The binder covers a largely helical surface of its target, a DUF3907 domain-containing protein. This surface combines a glutamate-rich stretch, a patch of alanine, tyrosine and threonine, and a methionine near the N-terminus. The binder is an 89-residue minibinder that meets it mainly through helix 5. Every structure and binding outcome here is a prediction drawn from a modelled interface, not a measurement.

Target sequence: MSNSMVENQTEQVSAFLEEVIALMTNYVNYHSLPSLLKEAPTGDKNYYEGLLAAVRRLLVFCEEGLDACLILLNSQPFRKTAAEKTLYKIYHQVIAEFFSPKNDQWYENSRSAYTGKNSIVFQRTPPSSMVKVMKELEGKFQTMREELEYYETDYQTKMLHKY

Starting binder sequence: SDSSDDEEEALANLTPEERAALIRVAKALLALVEAGRINDEFFAVHQRLLGLMGPRFPHMRARGQESVERKEYKKTARHARYFIRRLKQ

Folding the sequences together gives this model.
């Protein structure tokens, strides 16, 4: 009948994950390291390898998150508490990882983060194809970060009080 | 019931006039913060937004208020964009 906020968020996250998985899968399928060096022959090979590794790692997290969302959405009844735990995990493993990847290949510029646009700064000169795909991804990640803000702070506080 | 579900109902029950006023003030707040103008006008617009939200949007109001109190204006901008998006749905 009526969907809970958490169920709606799970649906939104699954759609988001499908979109970004498609973009990242397409990128890594058509932009190998040799392809990137052909695109930018004087490019930093080690940095390009790190960029591809960061995208592949993020892709794995996205695929795992999508699988979890689909299990929840196909469950009868919808398991609200399990979904909250899943969305918390996705926020920290997917959303936060996009803006601050563990291998530090790029980072979020604090001044540009106010607009939510053009906030990704590469550590070294990236290939133009990476700039393009990151711009396509950033808007989607920014919107989802906004939708899941509860899981940055409030959820953690809530779980501590249930102790 | 969950307070977040109450906020969903509050969004659905806004009159067109209330919705337009909230959007207008939230957009004004967003424009100021995106420009880095954390001045007397910013705080006045922020207080006006909190007033218009009133008790109907306790979580969205609290998140916005906390972000300003902690001077985390990137979060203030994110909360404003989220609220505007919800108001337009």
């Amino acid at each position: 009948m009526s969907n809970s906020m958490v169920e709606n968020q799970t649906e939104q996250v699954s759609a988001f994950l499908e979109e970004v998985i498609a973009l990242m899968t397409n990128y890594v399928n058509y932009h190998s390291l040799p392809s990137l060096l052909k695109e930018a022959p004087t490019g930093d090979k080690n940095y390009y390898e790190g960029l591809l590794a960061a995208v592949r790692r993020l892709l794995v997290f996205c695929e795992e998150g999508l699988d979890a969302c689909l299990i929840l959405l196909n469950s009868q009844p919808f398991r609200k508490t399990a979904a909250e735990k899943t969305l918390y995990k996705i926020y920290h493993q997917v959303i936060a990882e996009f803006f601050s990847p563990k291998n530090d290949q790029w980072y979020e510029n604090s001044r540009s983060a106010y607009t939510g646009k053009n906030s990704i700064v590469f550590q070294r000169t990236p290939p133009s194809s990476m700039v393009k795909v990151m711009k396509e991804l950033e808007g989607k990640f920014q919107t989802m970060r906004e939708e899941l803000e509860y899981y940055e702070t409030d959820y953690q506080t809530k779980m501590l009080h249930k102790y | 019931s969950d307070s977040s579900d109450d906020e969903e109902e509050a969004l659905a029950n806004l009159t067109p006039e209330e919705r337009a006023a909230l959007i207008r003030v939230a957009k004004a707040l967003l424009a100021l913060v995106e420009a880095g103008r954390i001045n007397d006008e910013f705080f006045a617009v922020h207080q006006r937004l909190l007033g218009l939200m009133g008790p109907r949007f306790p979580h969205m109001r609290a998140r916005g208020q906390e972000s300003v109190e902690r001077k985390e204006y990137k979060k203030t901008a994110r909360h404003a964009r989220y609220f505007i998006r919800r108001l337009k749905q």

## Trial 1: Gly36 and Glu69

The swaps p.Gly36Ile + p.Glu69Ala alter a loop glycine and a helix 4 glutamate of the binder, neither in steady contact with the target. Assuming the binder acquires both, the complex is predicted to be far less stable than with the starting design. The variant cannot be placed reliably on the target, so contacts offer no explanation. The starting design is kept.

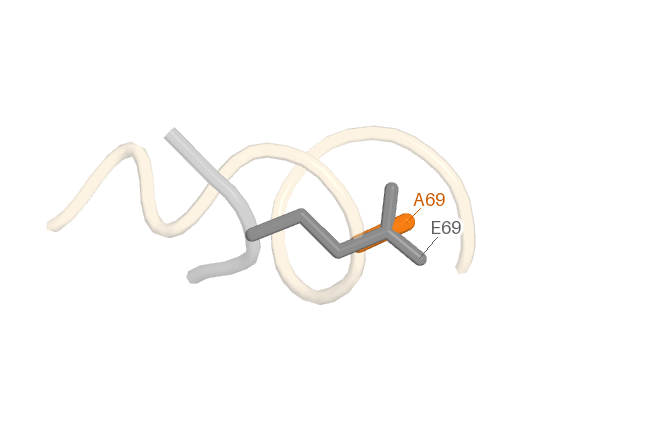
The binder's p.Glu69Ala swap has no target residue near enough to draw; close-ups show old side chains in gray, new ones in orange and target residues in blue. Only one of the repeated predictions is pictured each time, with dashes for its possible hydrogen bonds; the description keeps to bonds found in a majority of the models.

## Trial 2: Glu9 and Lys74

In p.Glu9Ala + p.Lys74Ala, the binder gives up Glu9 of helix 1, which has no steady partner, and Lys74 of helix 5, which lies against target Ser110, Ala113 and Tyr114. The result is likely a better binder than the starting design. Ala74 still meets target Ala113 and Tyr114, Ala9 has no steady contact, and binder Arg78 loses its salt bridge to target Glu152. A methyl group may suit this uncharged patch better than a long, charged chain, although neither swap is isolated. Both are carried forward.

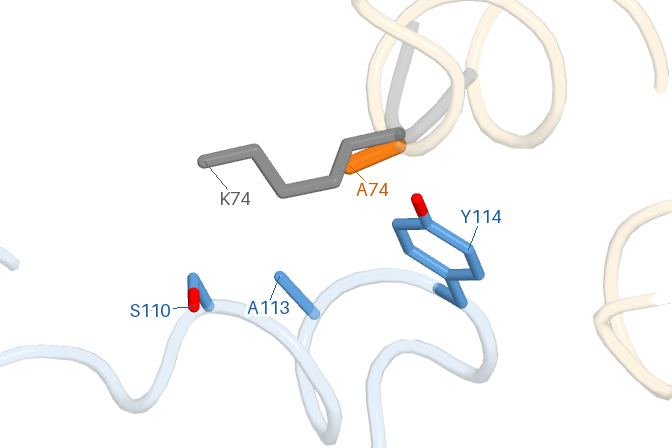
The binder's p.Lys74Ala swap is shown with target Ser110, Ala113 and Tyr114.

## Trial 3: Gly36 and Glu69

The pair p.Gly36Ile + p.Glu69Ala is now applied to the updated binder, where both old residues still lack steady target contacts. By the model's reckoning, this variant binds about as well as the best design so far. Binder Ile36 and Val33 now rest against target Tyr114, while binder Glu8 leaves target Met5, so gains and losses may cancel. The contrast with trial 1 suggests that a swap's effect depends on the surrounding sequence. The pair is not kept.

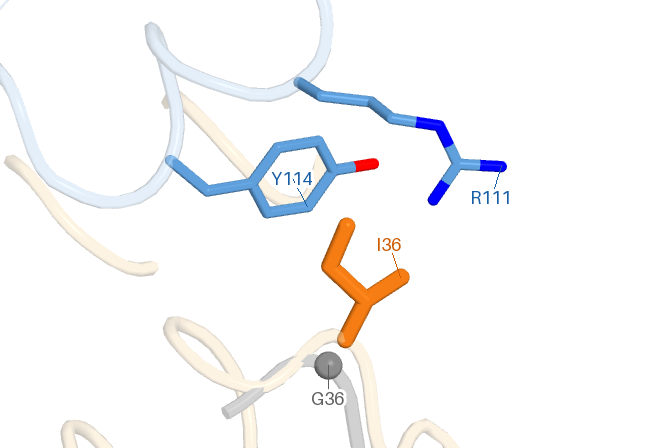
The binder's p.Gly36Ile swap is shown with target Arg111 and Tyr114.

## Trial 4: Glu34 and Tyr82

The swaps p.Glu34Thr + p.Tyr82Arg replace a helix 2 glutamate touching target Thr115 and a helix 5 tyrosine lying across target Glu146 and Glu147. The resulting complex is predicted to be far looser than with the best design so far. No dependable binding arrangement emerges. Arginine might seem a natural partner for glutamates, but the flat ring could matter more, or the fault could lie with the shorter side chain at binder position 34. Both swaps are dropped.

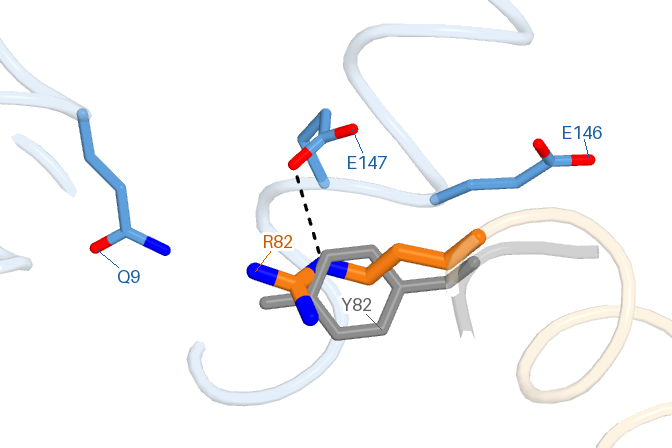
The binder's p.Tyr82Arg swap is shown with target Gln9, Glu146 and Glu147.

## Trial 5: Ala77 and His79

On binder helix 5, p.Ala77Val + p.His79Tyr enlarges an alanine that grazes target Tyr114 and a histidine that rests on target Glu149. The predicted call is much reduced binding. The new side chains keep those contacts, but the binder shifts, bringing its Val33 to target Tyr114, its Arg63 to target Tyr150 and its Glu66 into a salt bridge with target Lys158. Added bulk may force a poorer overall fit despite these gains. Neither swap is kept.

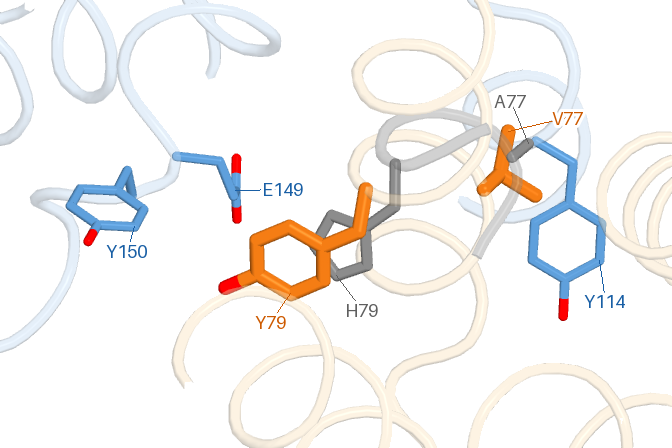
The binder's p.Ala77Val + p.His79Tyr swaps are shown with target Tyr114, Glu149 and Tyr150.

## Trial 6: Ala74, Arg78 and Arg85

The swaps p.Ala74Glu + p.Arg78Gln + p.Arg85Asn all fall on helix 5. Binder Ala74 touches target Ala113 and Tyr114. Binder Arg78 lies along target Arg145 and Glu146 and pairs with Glu149, while binder Arg85 forms salt bridges with target Glu146 and Glu147. If the binder takes these swaps, the complex is expected to be far less stable. The model finds no convincing placement, plausibly because removing positive charge and adding negative charge spoils the match to an acidic surface. The set is discarded.

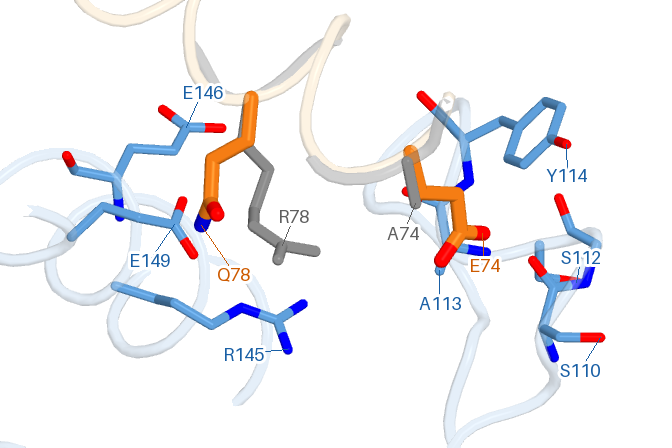
The binder's p.Ala74Glu + p.Arg78Gln swaps are laid onto the earlier design's pose, near target residues including Ala113, Tyr114, Arg145, Glu146 and Glu149.

## Trial 7: Val33 and Arg85

With p.Val33Leu + p.Arg85Val, the binder changes a helix 2 valine that brushes target Tyr114 and the arginine paired with target Glu146 and Glu147. This is likely a much poorer binder than the best design so far. Its position on the target is uncertain. Valine cannot form salt bridges, which may explain the decline, though the larger leucine could also contribute. Both swaps are set aside.

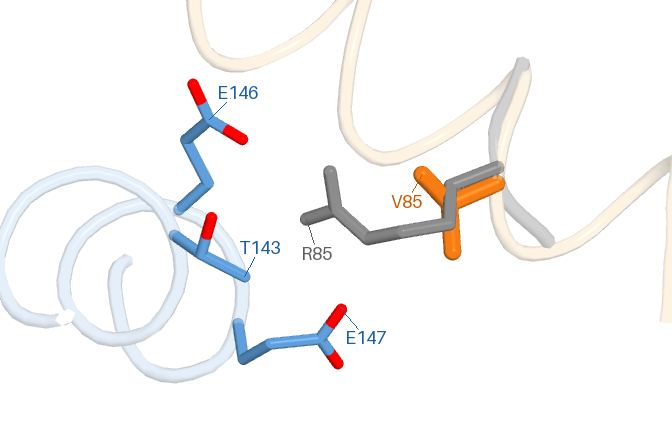
The binder's p.Arg85Val swap is laid onto the earlier design's pose, beside target Thr143, Glu146 and Glu147.

## Trial 8: Glu34

The single swap p.Glu34Gln removes the charge, but keeps the approximate shape, of the helix 2 residue touching target Thr115. The model rates the variant a far weaker binder than the best design so far. Gln34 only skims target Tyr114 and Thr115. Binder Val33 and Ala77 settle against target Tyr114, while binder Arg81 loses its close packing with target Glu146. The carboxylate appears to matter, though these small contact changes do not explain so large an effect. Glu34 stays in the binder.

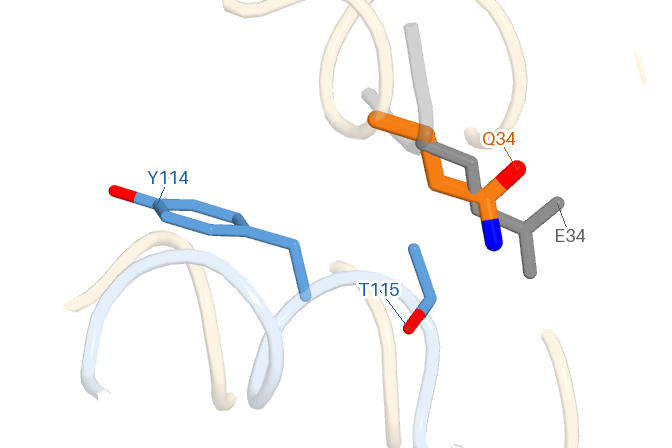
The binder's p.Glu34Gln swap is shown with target Tyr114 and Thr115.

## Trial 9: Glu34, Ala74 and His79

The swaps p.Glu34Gln + p.Ala74Asp + p.His79Gln alter the binder's contacts with target Thr115, the Ala113–Tyr114 pair and Glu149, respectively. The modelled complex is likely looser than with the best design so far. Both glutamines touch the target only lightly, and Asp74 keeps target Ala113 but loses Tyr114. The binder moves, so that its His59 meets target Tyr150 and its Arg63 hydrogen-bonds to the backbone of target Glu149. These contacts may explain why the decline is smaller than with p.Glu34Gln alone. None of the swaps is retained.

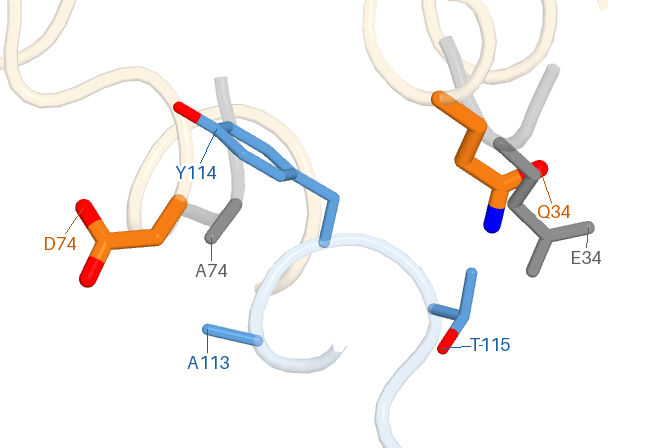
The binder's p.Glu34Gln + p.Ala74Asp swaps are shown with target Ala113, Tyr114 and Thr115.

## Trial 10: Ala77

The swap p.Ala77Leu places a larger hydrophobic group on helix 5, where alanine just reaches target Tyr114. The prediction is a large loss of binding. Leu77 presses against target Tyr114 and Thr115, but the binder is displaced: its Ala74 leaves that tyrosine, and its Arg81 loses a hydrogen bond to the tyrosine's backbone. Together with the shift in trial 5, this suggests that a small residue here lets the helix sit close. The alanine is kept.

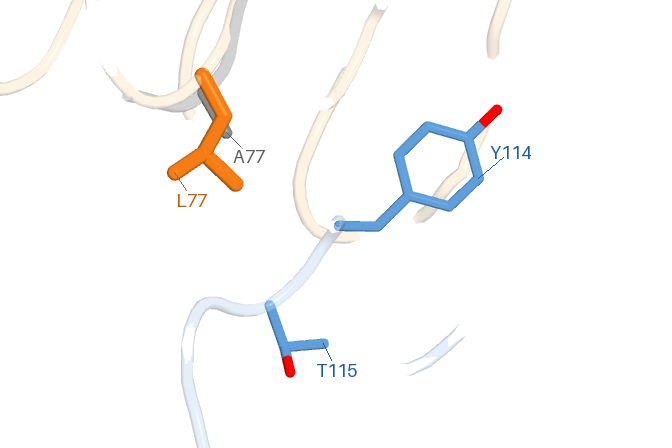
The binder's p.Ala77Leu swap is shown with target Tyr114 and Thr115.

## Trial 11: Glu8 and Arg63

The swaps p.Glu8Lys + p.Arg63Asp reverse the charges of a helix 1 residue touching target Met5 and a helix 4 residue salt-bridged to target Asp154. Should the binder acquire both, the complex is predicted to be much less stable. No trustworthy placement is found. Binder Asp63 may be repelled by target Asp154, but its effect cannot be separated from that of binder Lys8. Both are dropped.

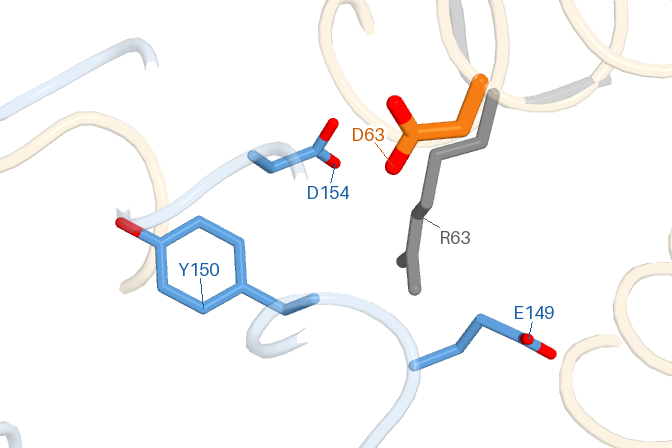
The binder's p.Arg63Asp swap is laid onto the earlier design's pose, beside target Glu149, Tyr150 and Asp154.

## Trial 12: Ser4

The swap p.Ser4Asp adds a negative charge near the start of helix 1, where serine lightly touches target Met5. The variant is likely a better binder than the best design so far. Asp4 sits more fully against target Met5, which binder Glu8 releases. The backbone of binder Ser1 hydrogen-bonds to target Lys80, and binder Arg63 and Arg78 settle against target Tyr150 and Glu149, respectively. Binder Glu66 also moves away from the like charge of target Asp154. Aspartate often stabilizes the first turn of a helix, which may help seat this end. The swap is carried forward.

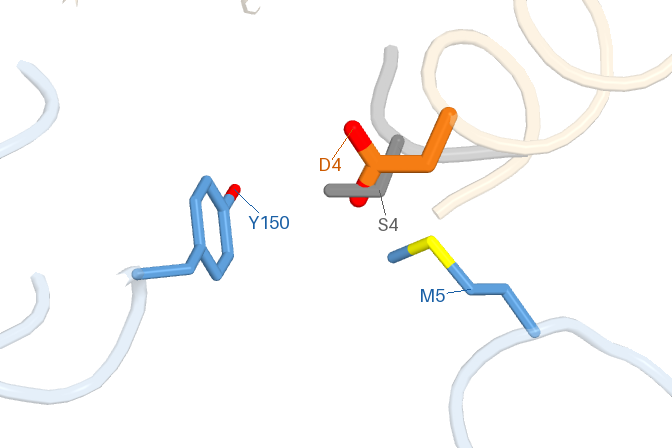
The binder's p.Ser4Asp swap is shown with target Met5 and Tyr150.

## Trial 13: Glu34 and Tyr82

In p.Glu34Ser + p.Tyr82Ile, the binder exchanges the glutamate beside target Thr115 and the ring covering target Glu146 and Glu147. By computation, the variant is a far weaker binder than the best design so far. Its bound arrangement is unresolved. Loss of the carboxylate could be enough, given trial 8, so the tyrosine's own contribution remains uncertain. Neither swap is kept.

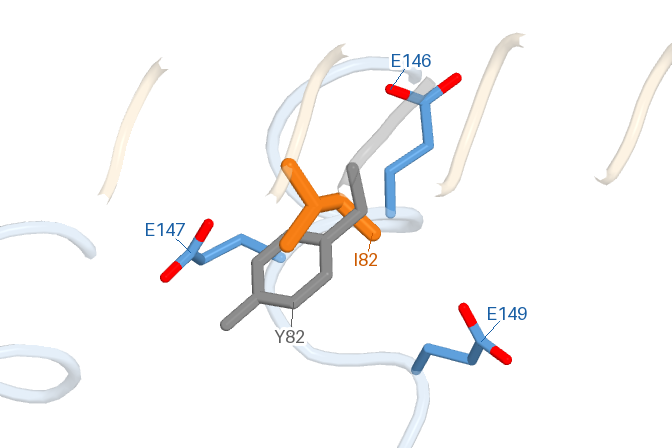
The binder's p.Tyr82Ile swap is shown with target Glu146, Glu147 and Glu149.

## Trial 14: Ala74

On its own, p.Ala74Asp introduces a charge where helix 5 meets target Ala113 and Tyr114. The complex bearing it is expected to be far looser than with the best design so far. Asp74 keeps these partners, but binder Ser1 loses its hydrogen bond to target Lys80 and binder Arg78 its packing with target Glu149. Target Asp154 regains a salt bridge with binder Arg63, along with an unfavorable neighbor in binder Glu66. Stripping water from a carboxylate against an uncharged patch is a plausible cost. The alanine stays.

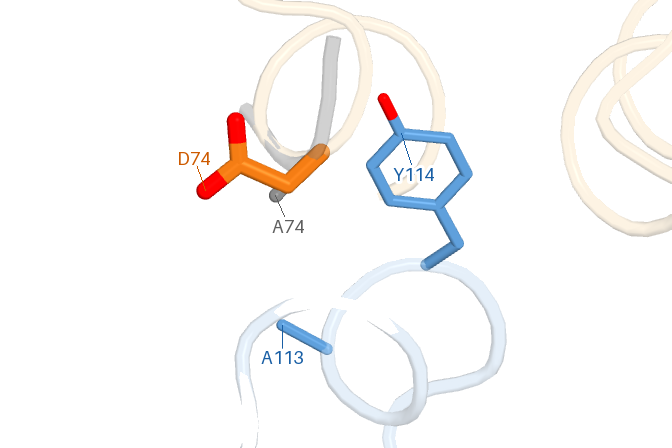
The binder's p.Ala74Asp swap is shown with target Ala113 and Tyr114.

## Trial 15: Asp4, Arg48 and His59

The set p.Asp4Ser + p.Arg48Glu + p.His59Met restores serine where aspartate touches target Met5, and changes residues on helices 3 and 4 that have no steady target contact. The predicted call is enhanced binding. Met59 lies against target Tyr150, Ser4 maintains contact with target Met5, and Glu48 has no steady partner. Binder Glu8 returns to target Met5, binder Ser1 loses its bond to target Lys80, and binder Asp2 approaches the like-charged target Glu84. Flexible, nonpolar methionine suits an aromatic ring and may contribute, but no swap is isolated. All three are carried forward.

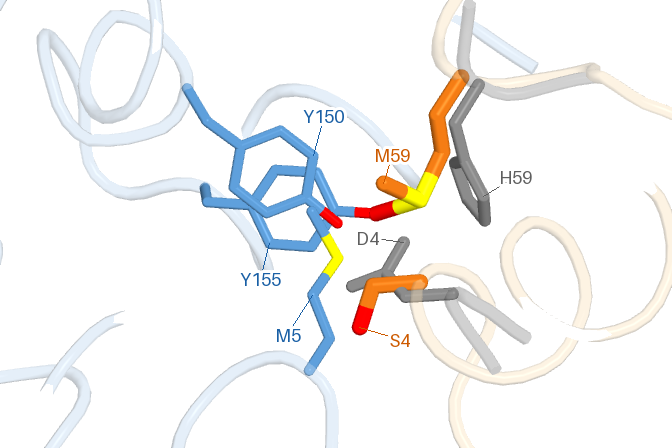
The binder's p.Asp4Ser + p.His59Met swaps are shown with target Met5, Tyr150 and Tyr155.

## Trial 16: Ala74 and Arg81

The swaps p.Ala74Ser + p.Arg81Ala both lie on helix 5. The alanine touches target Ala113 and Tyr114, while the arginine hydrogen-bonds to the backbone of target Tyr114 and pairs with target Glu146. Assuming both changes, the modelled complex is far less stable. The binder has no well-defined placement, perhaps because alanine cannot link the tyrosine patch to the acidic stretch as arginine does. The more polar serine may add to the loss. Both swaps are discarded.

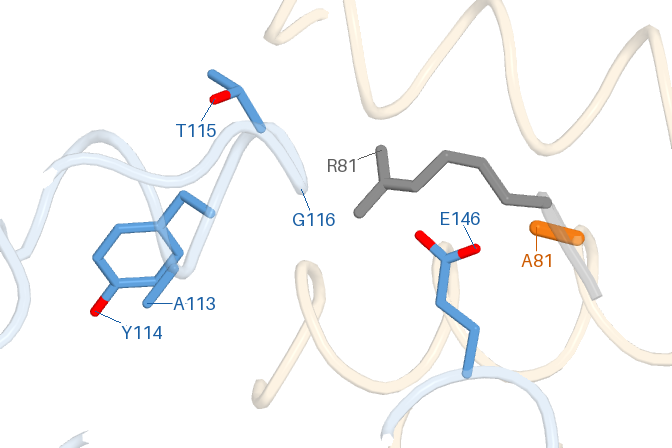
The binder's p.Arg81Ala swap is shown with target Ala113, Tyr114, Thr115, Gly116 and Glu146.

## Trial 17: Ala62 and Lys75

The swaps p.Ala62Trp + p.Lys75Thr replace a helix 4 alanine without steady target contact and a helix 5 lysine salt-bridged to target Glu152. The result is likely a much poorer binder than the best design so far. Trp62 reaches target Tyr155, Lys158 and Met159, whereas Thr75 merely brushes target Glu149. The lost salt bridge may outweigh the new packing, or the bulky tryptophan may itself fit poorly. Neither swap is kept.

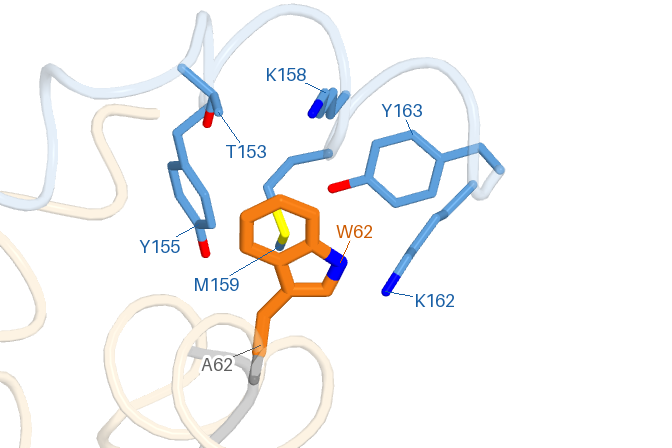
The binder's p.Ala62Trp swap is shown with target residues including Tyr155, Lys158 and Met159.

## The best design and what the target favors

The best design overall comes from trial 15 and is predicted to bind far better than the start, with a confidently modelled interface. Its net changes are p.Glu9Ala + p.Arg48Glu + p.His59Met + p.Lys74Ala.

Final binder sequence: SDSSDDEEAALANLTPEERAALIRVAKALLALVEAGRINDEFFAVHQELLGLMGPRFPMMRARGQESVERKEYAKTARHARYFIRRLKQ

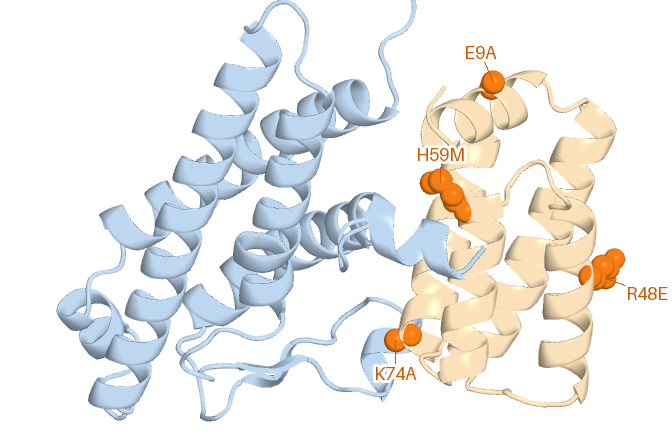
The final complex is shown with the target in pale blue, the binder in pale orange and side chains that differ from the start as orange spheres.

The predictions favor a positively charged helix 5 facing the target's acidic stretch. Binder Lys75 pairs with target Glu152, Arg78 with target Glu149, Arg81 with target Glu146, and Arg85 with target Glu146 and Glu147, which the ring of binder Tyr82 also covers. These binder residues change only in combined swaps, so their individual weights are uncertain.

Around target Ala113, Tyr114 and Thr115, the predictions favor alanine at binder positions 74 and 77 and glutamate at 34, each supported by a single swap. At the edges, the best design sets its Met59 and Arg63 against target Tyr150, and its acidic N-terminal segment against target Met5 and Lys80, with serine or aspartate workable at binder position 4.

On this evidence, the changes to avoid in the binder are added bulk at 77, a charge at 74, loss of the carboxylate at 34, and removal of the long basic side chains that face the target's acidic residues.